# Mutating a minibinder against flagellar FliJ

The starting design is an 89-residue minibinder that lays its fourth and fifth helices against a helical surface of FliJ, a flagellar export protein from Pseudomonadota.

Target sequence: MSRSRKLNPVIDMARKATENELIKLGESNALLQQEQTQLDDLIGYRQEYLNRFRQDDPTLMSAKKALDLRGFLAQLDQAIHAQQVQVTQSQARVQSQQKNWLQAKNKEQAIDTLMARYKNDEMQQQQRHEQRENDEHTNAMWLRQHKDQ

Starting design: PEDPEAEIAELRDPETRDALREFLRSDDGIRRLVELFRETRPQSESIQMLVPPFFRFLFMFQDDDDREFFAPMLERLLRIILRAVRRER

Modelled complex:
């Protein structure tokens, strides 16, 4: 078995690893998008909440109602902060998975390069062998043709 | 049809504010929401943090004028919570 053929199972494993890391990266990106959308929803809600509860609205100005509305805003801000933390963690996971994919791709590329080098060496050795055999055959044929002269 | 998710989804239309008030005033509607959140418990920490405040907001205003004024905000908050629950199914 040639040296290049011995690498076939190694490159197959490397290509599968690259494909698997790409799938994981896609899943991480999808989760990040979901977390970002949820954050955007909460921020938009907060903005609309503030727009509706202006200080000069007399139906909302009892001290108890004002305290309750401010309490809810505080809870909403806590939820927004928690969601921002989740987005940051998801961004970091995407970055880590990008590095994992790149490492797998670089390993695959290195094995491809090695295989190409072995195939080139094997081809050159075969070409030199075939040239010597052709030269010996031609010389023998030429000698047979000119032996009587 | 007693599917709370279907009834809640139909409340997305702003023209259904009266239907939202009626659904959320009934003990049956509130029970259905509690059951939905218990069964499908949102995995998102931020959404879990908003479920008790949602119910506090729902009960904060007892007269019809307050509920009419706040109904759009209750609807939008409920849609955000339900969207997160639906993503996890």
């Amino acid at each position: 078995m040639s040296r290049s053929r011995k690498l076939n199972p190694v490159i197959d494993m490397a290509r599968k690893a690259t494909e698997n890391e790409l799938i994981k990266l896609g899943e991480s990106n999808a989760l990040l998008q979901q977390e970002q959308t949820q954050l955007d929803d909460l921020i938009g809600y907060r903005q609309e909440y503030l727009n509706r509860f202006r200080q000069d609205d007399p139906t909302l100005m009892s001290a108890k109602k004002a305290l309750d509305l401010r309490g809810f805003l505080a809870q909403l801000d806590q939820a927004i902060h928690a969601q921002q933390v989740q987005v940051t963690q998801s961004q970091a996971r995407v970055q880590s998975q990008q590095k994992n994919w790149l490492q797998a791709k670089n390993k695959e590329q290195a094995i491809d390069t090695l295989m190409a080098r072995y195939k080139n060496d094997e081809m050159q050795q075969q070409q030199r062998h075939e040239q010597r055999e052709n030269d010996e055959h031609t010389n023998a044929m030429w000698l047979r043709q000119h032996k009587d002269q | 049809p007693e599917d709370p998710e279907a009834e809640i989804a139909e409340l997305r239309d702003p023209e259904t504010r009266d239907a939202l008030r009626e659904f959320l005033r009934s003990d049956d509607g509130i029970r259905r929401l509690v059951e939905l959140f218990r069964e499908t418990r949102p995995q998102s920490e931020s959404i879990q943090m908003l479920v008790p405040p949602f119910f506090r907001f729902l009960f904060m205003f007892q007269d019809d004028d307050d509920r009419e004024f706040f109904a759009p905000m209750l609807e939008r908050l409920l849609r955000i919570i339900l969207r997160a629950v639906r993503r996890e199914r």

Binder residues Leu50, Pro53, Phe57, Met73 and Leu77 cover a largely nonpolar patch formed by the target's Tyr45, Tyr49, Phe72, Leu76 and Ala79. Around it lie hydrogen bonds to target Gln38 and Gln83 and salt bridges to target Asp41, Glu48 and Lys65. Nothing here is measured in an assay; all structures and effects on binding are model predictions.

Each trial mutates the working design, the best so far, and is compared with it.

## Trial 1: L50K

Binder Leu50, in helix 4, rests against target Leu76 and Ala79. For the L50K variant, the predicted strength of binding shrinks sharply. No reliable bound arrangement emerges, probably because lysine brings a charge into a nonpolar site.

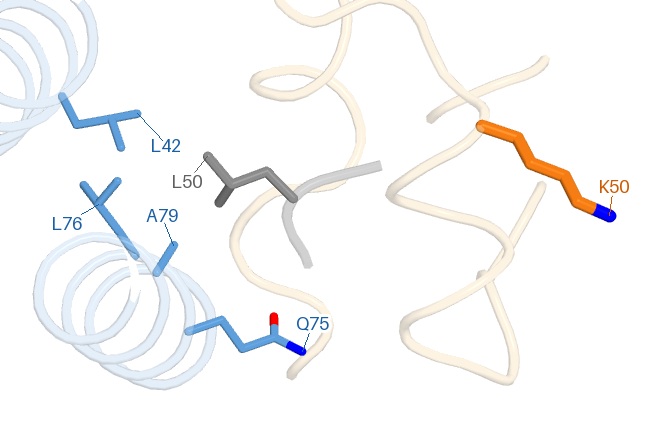
L50K overlaid on the earlier pose, with the old side chain gray, the new one orange, and target Leu42, Gln75, Leu76 and Ala79 blue. Throughout, dashed lines are the polar contacts of just the one model drawn; the text goes by what most predictions agree on, which may be fewer bonds.

## Trial 2: F70D+P72A

In binder helix 5, Phe70 contacts target Leu69, while Pro72 grazes target Arg52. When F70D+P72A is introduced, predicted binding weakens. Neither new residue holds a steady contact, and binder Ser44 loses its hydrogen bond to target Gln38. Lost aromatic packing or a changed helix shape could be responsible.

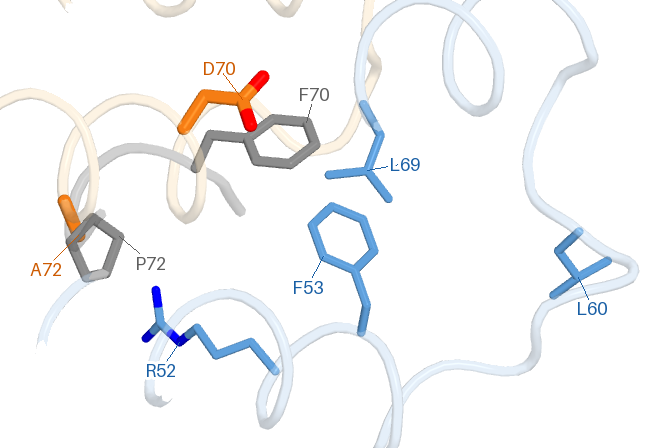
F70D+P72A near target Arg52, Phe53, Leu60 and Leu69.

## Trial 3: R87A

Binder Arg87, near the C-terminus, only brushes target Gln34 and Gln38. Upon R87A, the complex is predicted to form about as readily. Alanine still skims Gln34, and the long arginine appears dispensable. The starting design remains the working design.

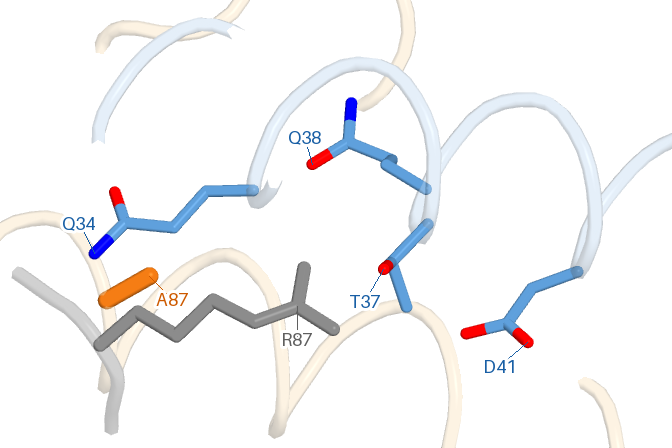
R87A near target Gln34, Thr37, Gln38 and Asp41.

## Trial 4: R76K+A84G

In binder helix 5, Arg76 lies against target Tyr45 and Glu48, forming a salt bridge with the latter, while Ala84 has marginal contact with target Gln38. The pair amounts to a predicted upgrade to binding and enters the working design. Lys76 keeps the salt bridge and the Tyr45 contact, and Gly84 stays peripheral. The contacts do not explain the gain, and neither mutation can be credited alone.

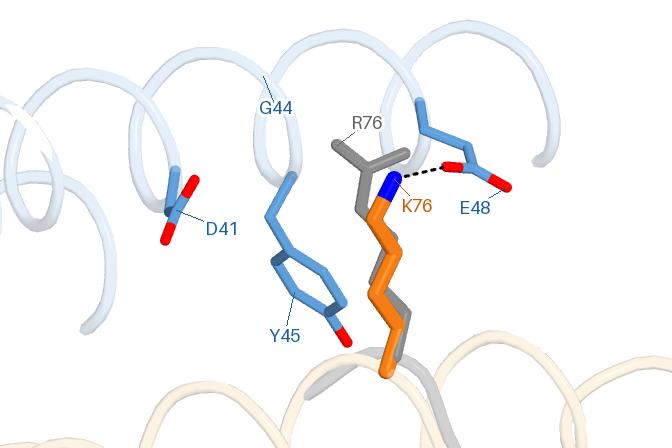
R76K near target Asp41, Gly44, Tyr45 and Glu48.

## Trial 5: L77F

Binder Leu77, in helix 5, nestles against target Tyr45 and Phe72. Per the model, binding after L77F moves downward. Phenylalanine reaches the same partners, so its larger, rigid ring may simply fit less well between them.

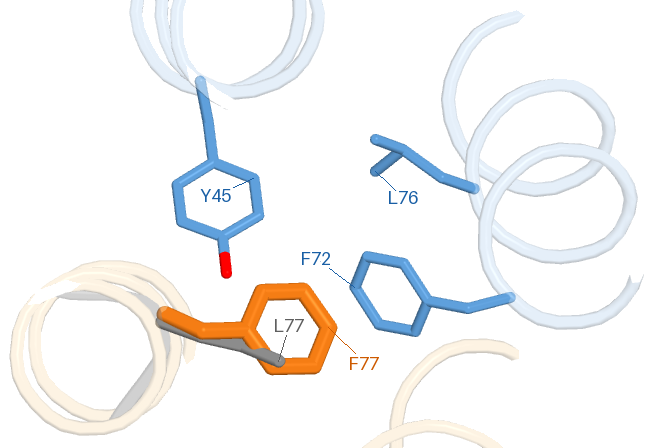
L77F near target Tyr45, Phe72 and Leu76.

## Trial 6: S46A+L77K

Binder Ser46, in helix 4, hydrogen-bonds to target Gln38 and Gln83 and touches Ala79; binder Leu77 meets target Tyr45 and Phe72. With S46A+L77K engineered in, the target is expected to find the binder a far looser partner. The model cannot place it with confidence. Burying a lysine among aromatic rings is a plausible cause, although this trial cannot separate the mutations.

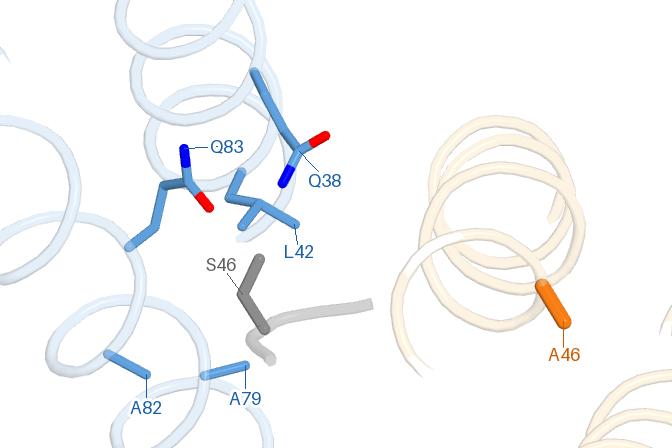
S46A overlaid on the earlier pose, near target Gln38, Leu42, Ala79, Ala82 and Gln83.

## Trial 7: L50N+F69L

Binder Leu50 contacts target Leu76 and Ala79. Binder Phe69, in helix 5, lies against target Arg52 and Asp56, with a backbone hydrogen bond to Arg52. For this variant, the computed strength of binding falls steeply. The binder adopts a different pose, in which Leu69 touches Arg52 and Asn50 has no lasting partner. Together with L50K, this suggests that position 50 needs a hydrophobic side chain, though F69L may contribute.

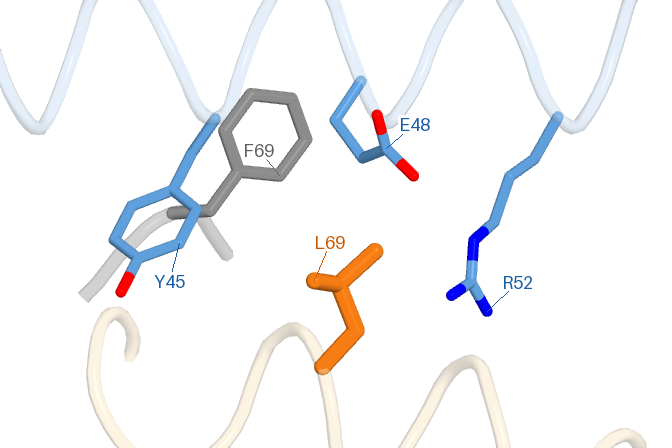
F69L with the old binder overlaid on the new pose, near target Tyr45, Glu48 and Arg52.

## Trial 8: I47Q+M73A

Binder Ile47, in helix 4, touches target Gln38. Binder Met73, in helix 5, spans target Tyr45, Glu48, Tyr49 and Arg52. When I47Q+M73A is introduced, predicted binding is greatly weakened. Gln47 gains a hydrogen bond to Gln38, while binder Ser44 and Ser46 lose theirs. Ala73 retains only a backbone hydrogen bond to Tyr45. Losing methionine's broad, flexible packing is the likelier cause, but it is not tested alone.

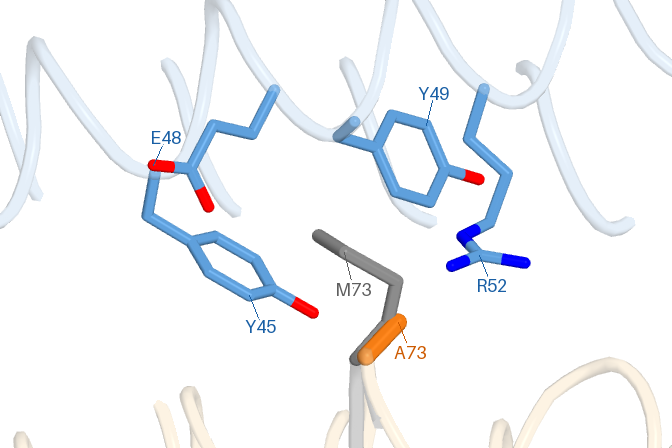
M73A near target Tyr45, Glu48, Tyr49 and Arg52.

## Trial 9: M60I

Binder Met60, late in helix 4, leans on target Asp68. Upon M60I, the modelled complex forms about as readily. Isoleucine preserves the contact, suggesting that this edge site accepts either shape. The mutation is not kept.

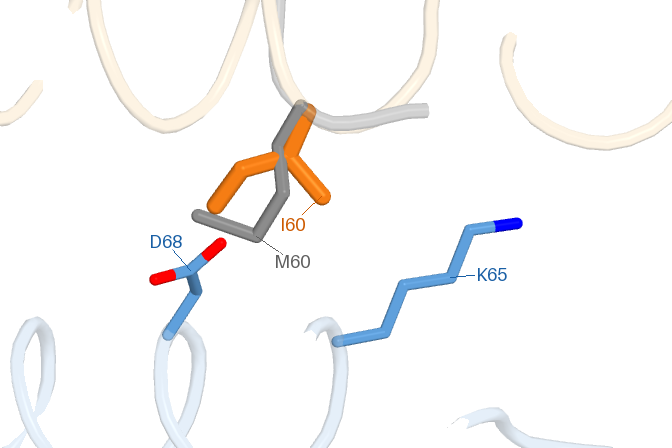
M60I near target Lys65 and Asp68.

## Trial 10: L50A+F70Y

Binder Leu50 sits against target Leu76 and Ala79, while binder Phe70 has no steady target contact in the current working design. This pair is a major predicted downgrade to binding, and no dependable pose is found. Alanine is nonpolar but probably too short to fill leucine's place, although a contribution from Tyr70 cannot be excluded.

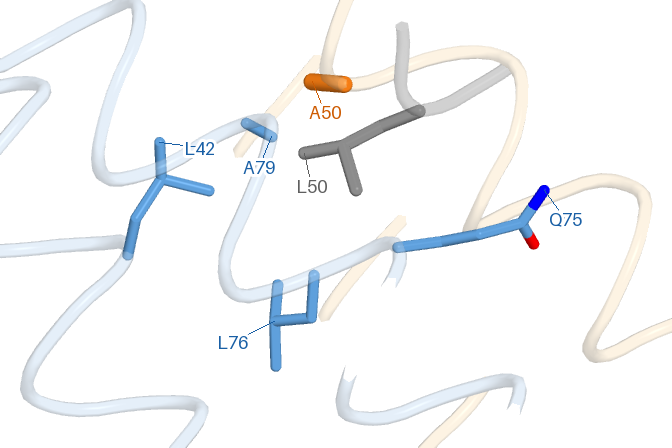
L50A near target Leu42, Gln75, Leu76 and Ala79.

## Trial 11: P72K

Binder Pro72 lies just within reach of target Arg52. Per the model, binding after P72K declines. Lys72 forms a salt bridge with target Glu48, but binder Ser44 and Ser46 lose their hydrogen bonds to target Gln38. Since trial 2 also replaces this proline and loses ground, it may help shape helix 5 and seat the binder.

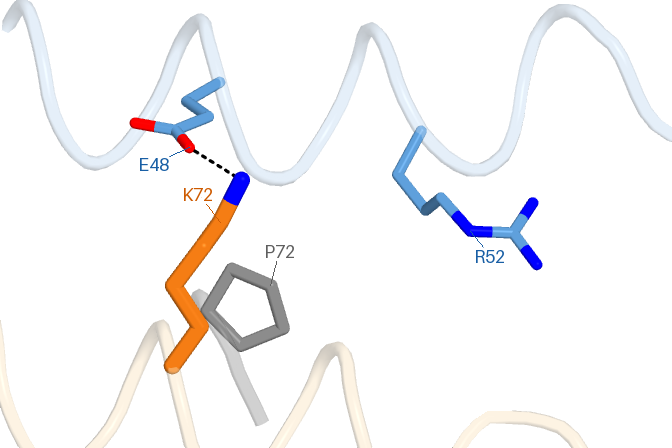
P72K near target Glu48 and Arg52.

## Trial 12: S46A

Binder Ser46 hydrogen-bonds to target Gln38 and Gln83 and rests against Ala79 and Gln83. With S46A alone, the target is predicted to find the binder a tighter partner, and the mutation joins R76K+A84G in the working design. Ala46 gives up the hydrogen bonds but keeps the packing. Alanine favors helices and is easier to bury than serine, which may outweigh that loss. The result also points to L77K as the damaging mutation in trial 6.

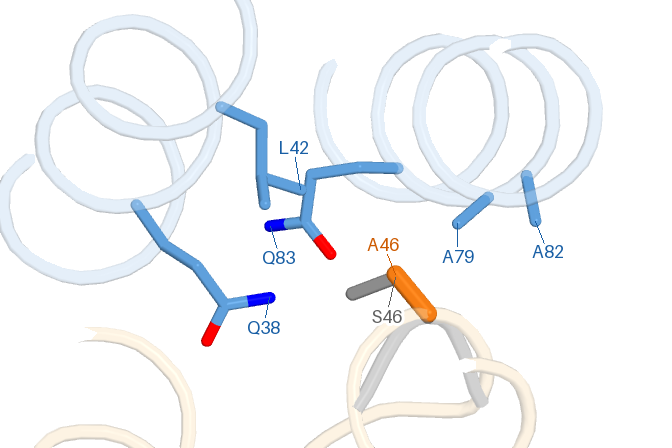
S46A near target Gln38, Leu42, Ala79, Ala82 and Gln83.

## Trial 13: M60I+R87I

Binder Met60 touches target Asp68, while binder Arg87 has no stable partner on the target. For the M60I+R87I variant, the predicted strength of binding shrinks. Ile60 keeps its contact, Ile87 makes no steady one, and binder Arg56 loses a hydrogen bond to target Gln75. The earlier neutrality of M60I casts suspicion on R87I or the combination, but the contacts give no clear explanation.

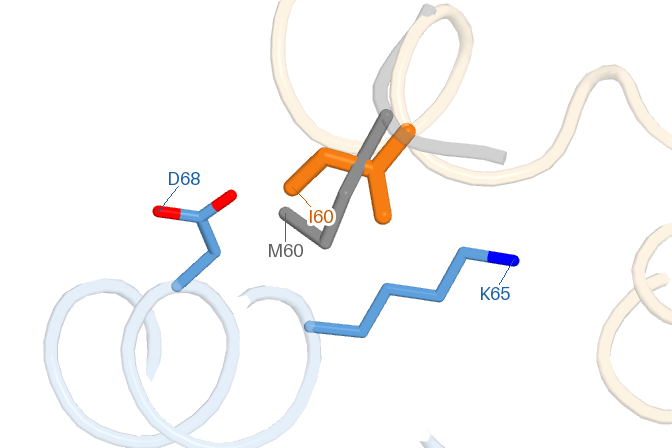
M60I near target Lys65 and Asp68.

## Trial 14: E88N

Binder Glu88, in the C-terminal tail, makes no sustained contact with the target. When E88N is introduced, predicted binding is essentially unchanged. Asn88 also stays clear, so the charge here probably matters little. Glu88 is retained.

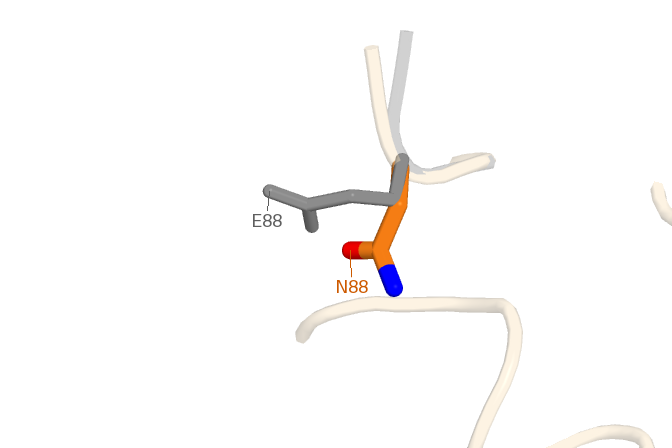
E88N, with no target residue close enough to be drawn.

## Trial 15: D63S

Binder Asp63, in the loop between helices 4 and 5, grazes target Lys65. Upon D63S, the complex is expected to form about as readily. Serine drops this faint contact, which apparently contributes little. Asp63 stays.

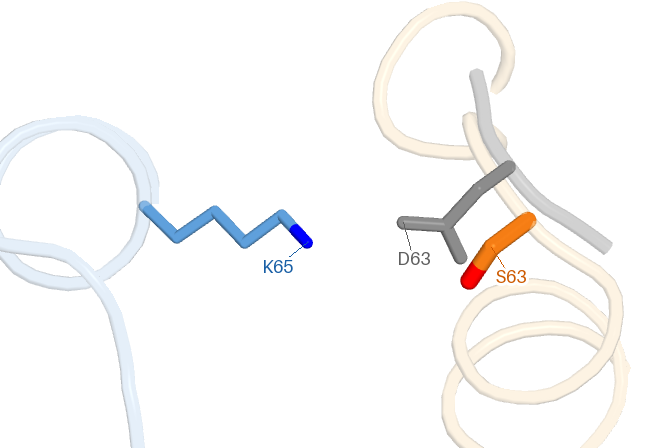
D63S near target Lys65.

## Trial 16: P53A+R56Y

In binder helix 4, Pro53 abuts target Phe72 and Gln75, and Arg56 hydrogen-bonds to Gln75. The pair is neutral for predicted binding and is not adopted. Ala53 keeps proline's partners, while Tyr56 lies against Phe72 and hydrogen-bonds to target Asp68. Binder Leu50 loses contact with target Leu76, so gains and losses may cancel.

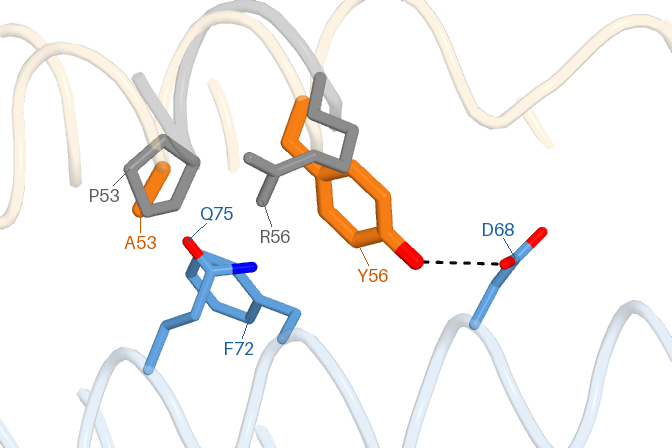
P53A+R56Y near target Asp68, Phe72 and Gln75.

## Trial 17: F69Q+K76L

Binder Phe69 makes a backbone hydrogen bond to target Arg52. Binder Lys76 contacts target Tyr45 and forms a salt bridge with Glu48. Per the model, binding after F69Q+K76L moves neither up nor down appreciably. Gln69 keeps the backbone bond and adds a hydrogen bond to target Asp56, while Leu76 keeps only the Tyr45 contact. The salt bridge is probably either minor or offset by the new bond. Neither mutation is kept.

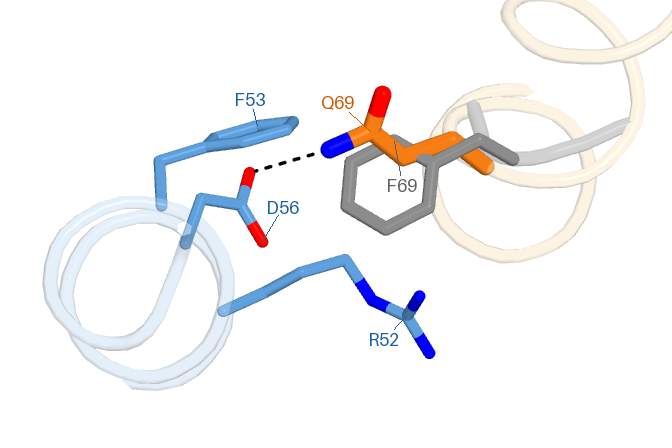
F69Q near target Arg52, Phe53 and Asp56.

## The final design and what FliJ favors

The best design overall carries S46A+R76K+A84G. It is predicted to bind better than the starting design, and its interface is modelled with confidence.

Final design: PEDPEAEIAELRDPETRDALREFLRSDDGIRRLVELFRETRPQSEAIQMLVPPFFRFLFMFQDDDDREFFAPMLEKLLRIILRGVRRER

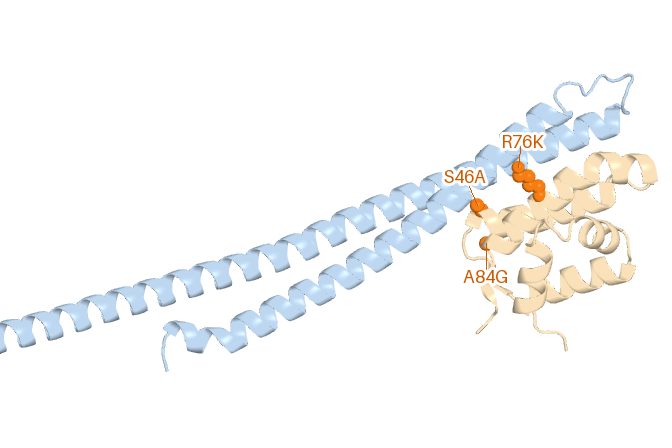
The whole final complex, with the target pale blue, the binder pale orange, and side chains that differ from the start as orange spheres.

The predictions favor a closely fitted hydrophobic core: binder Leu50 against target Leu76 and Ala79, and binder Leu77 against target Tyr45 and Phe72. Binder Met73 also appears important across target Tyr45 and Tyr49, though that evidence comes from a paired mutation. Binder Phe57 and Ile80 extend this surface but are untested.

At the rim, the model prefers alanine to serine at binder position 46, and favors Lys76 and Gly84 as a pair. Binder Pro72 is best retained, while positions 60, 63, 87 and 88 each tolerate at least one substitution.

The changes to avoid are charged, polar or undersized residues in the core, and a bulky ring at binder position 77. An added salt bridge or hydrogen bond does not by itself improve predicted binding to this target, where nonpolar fit appears to matter more.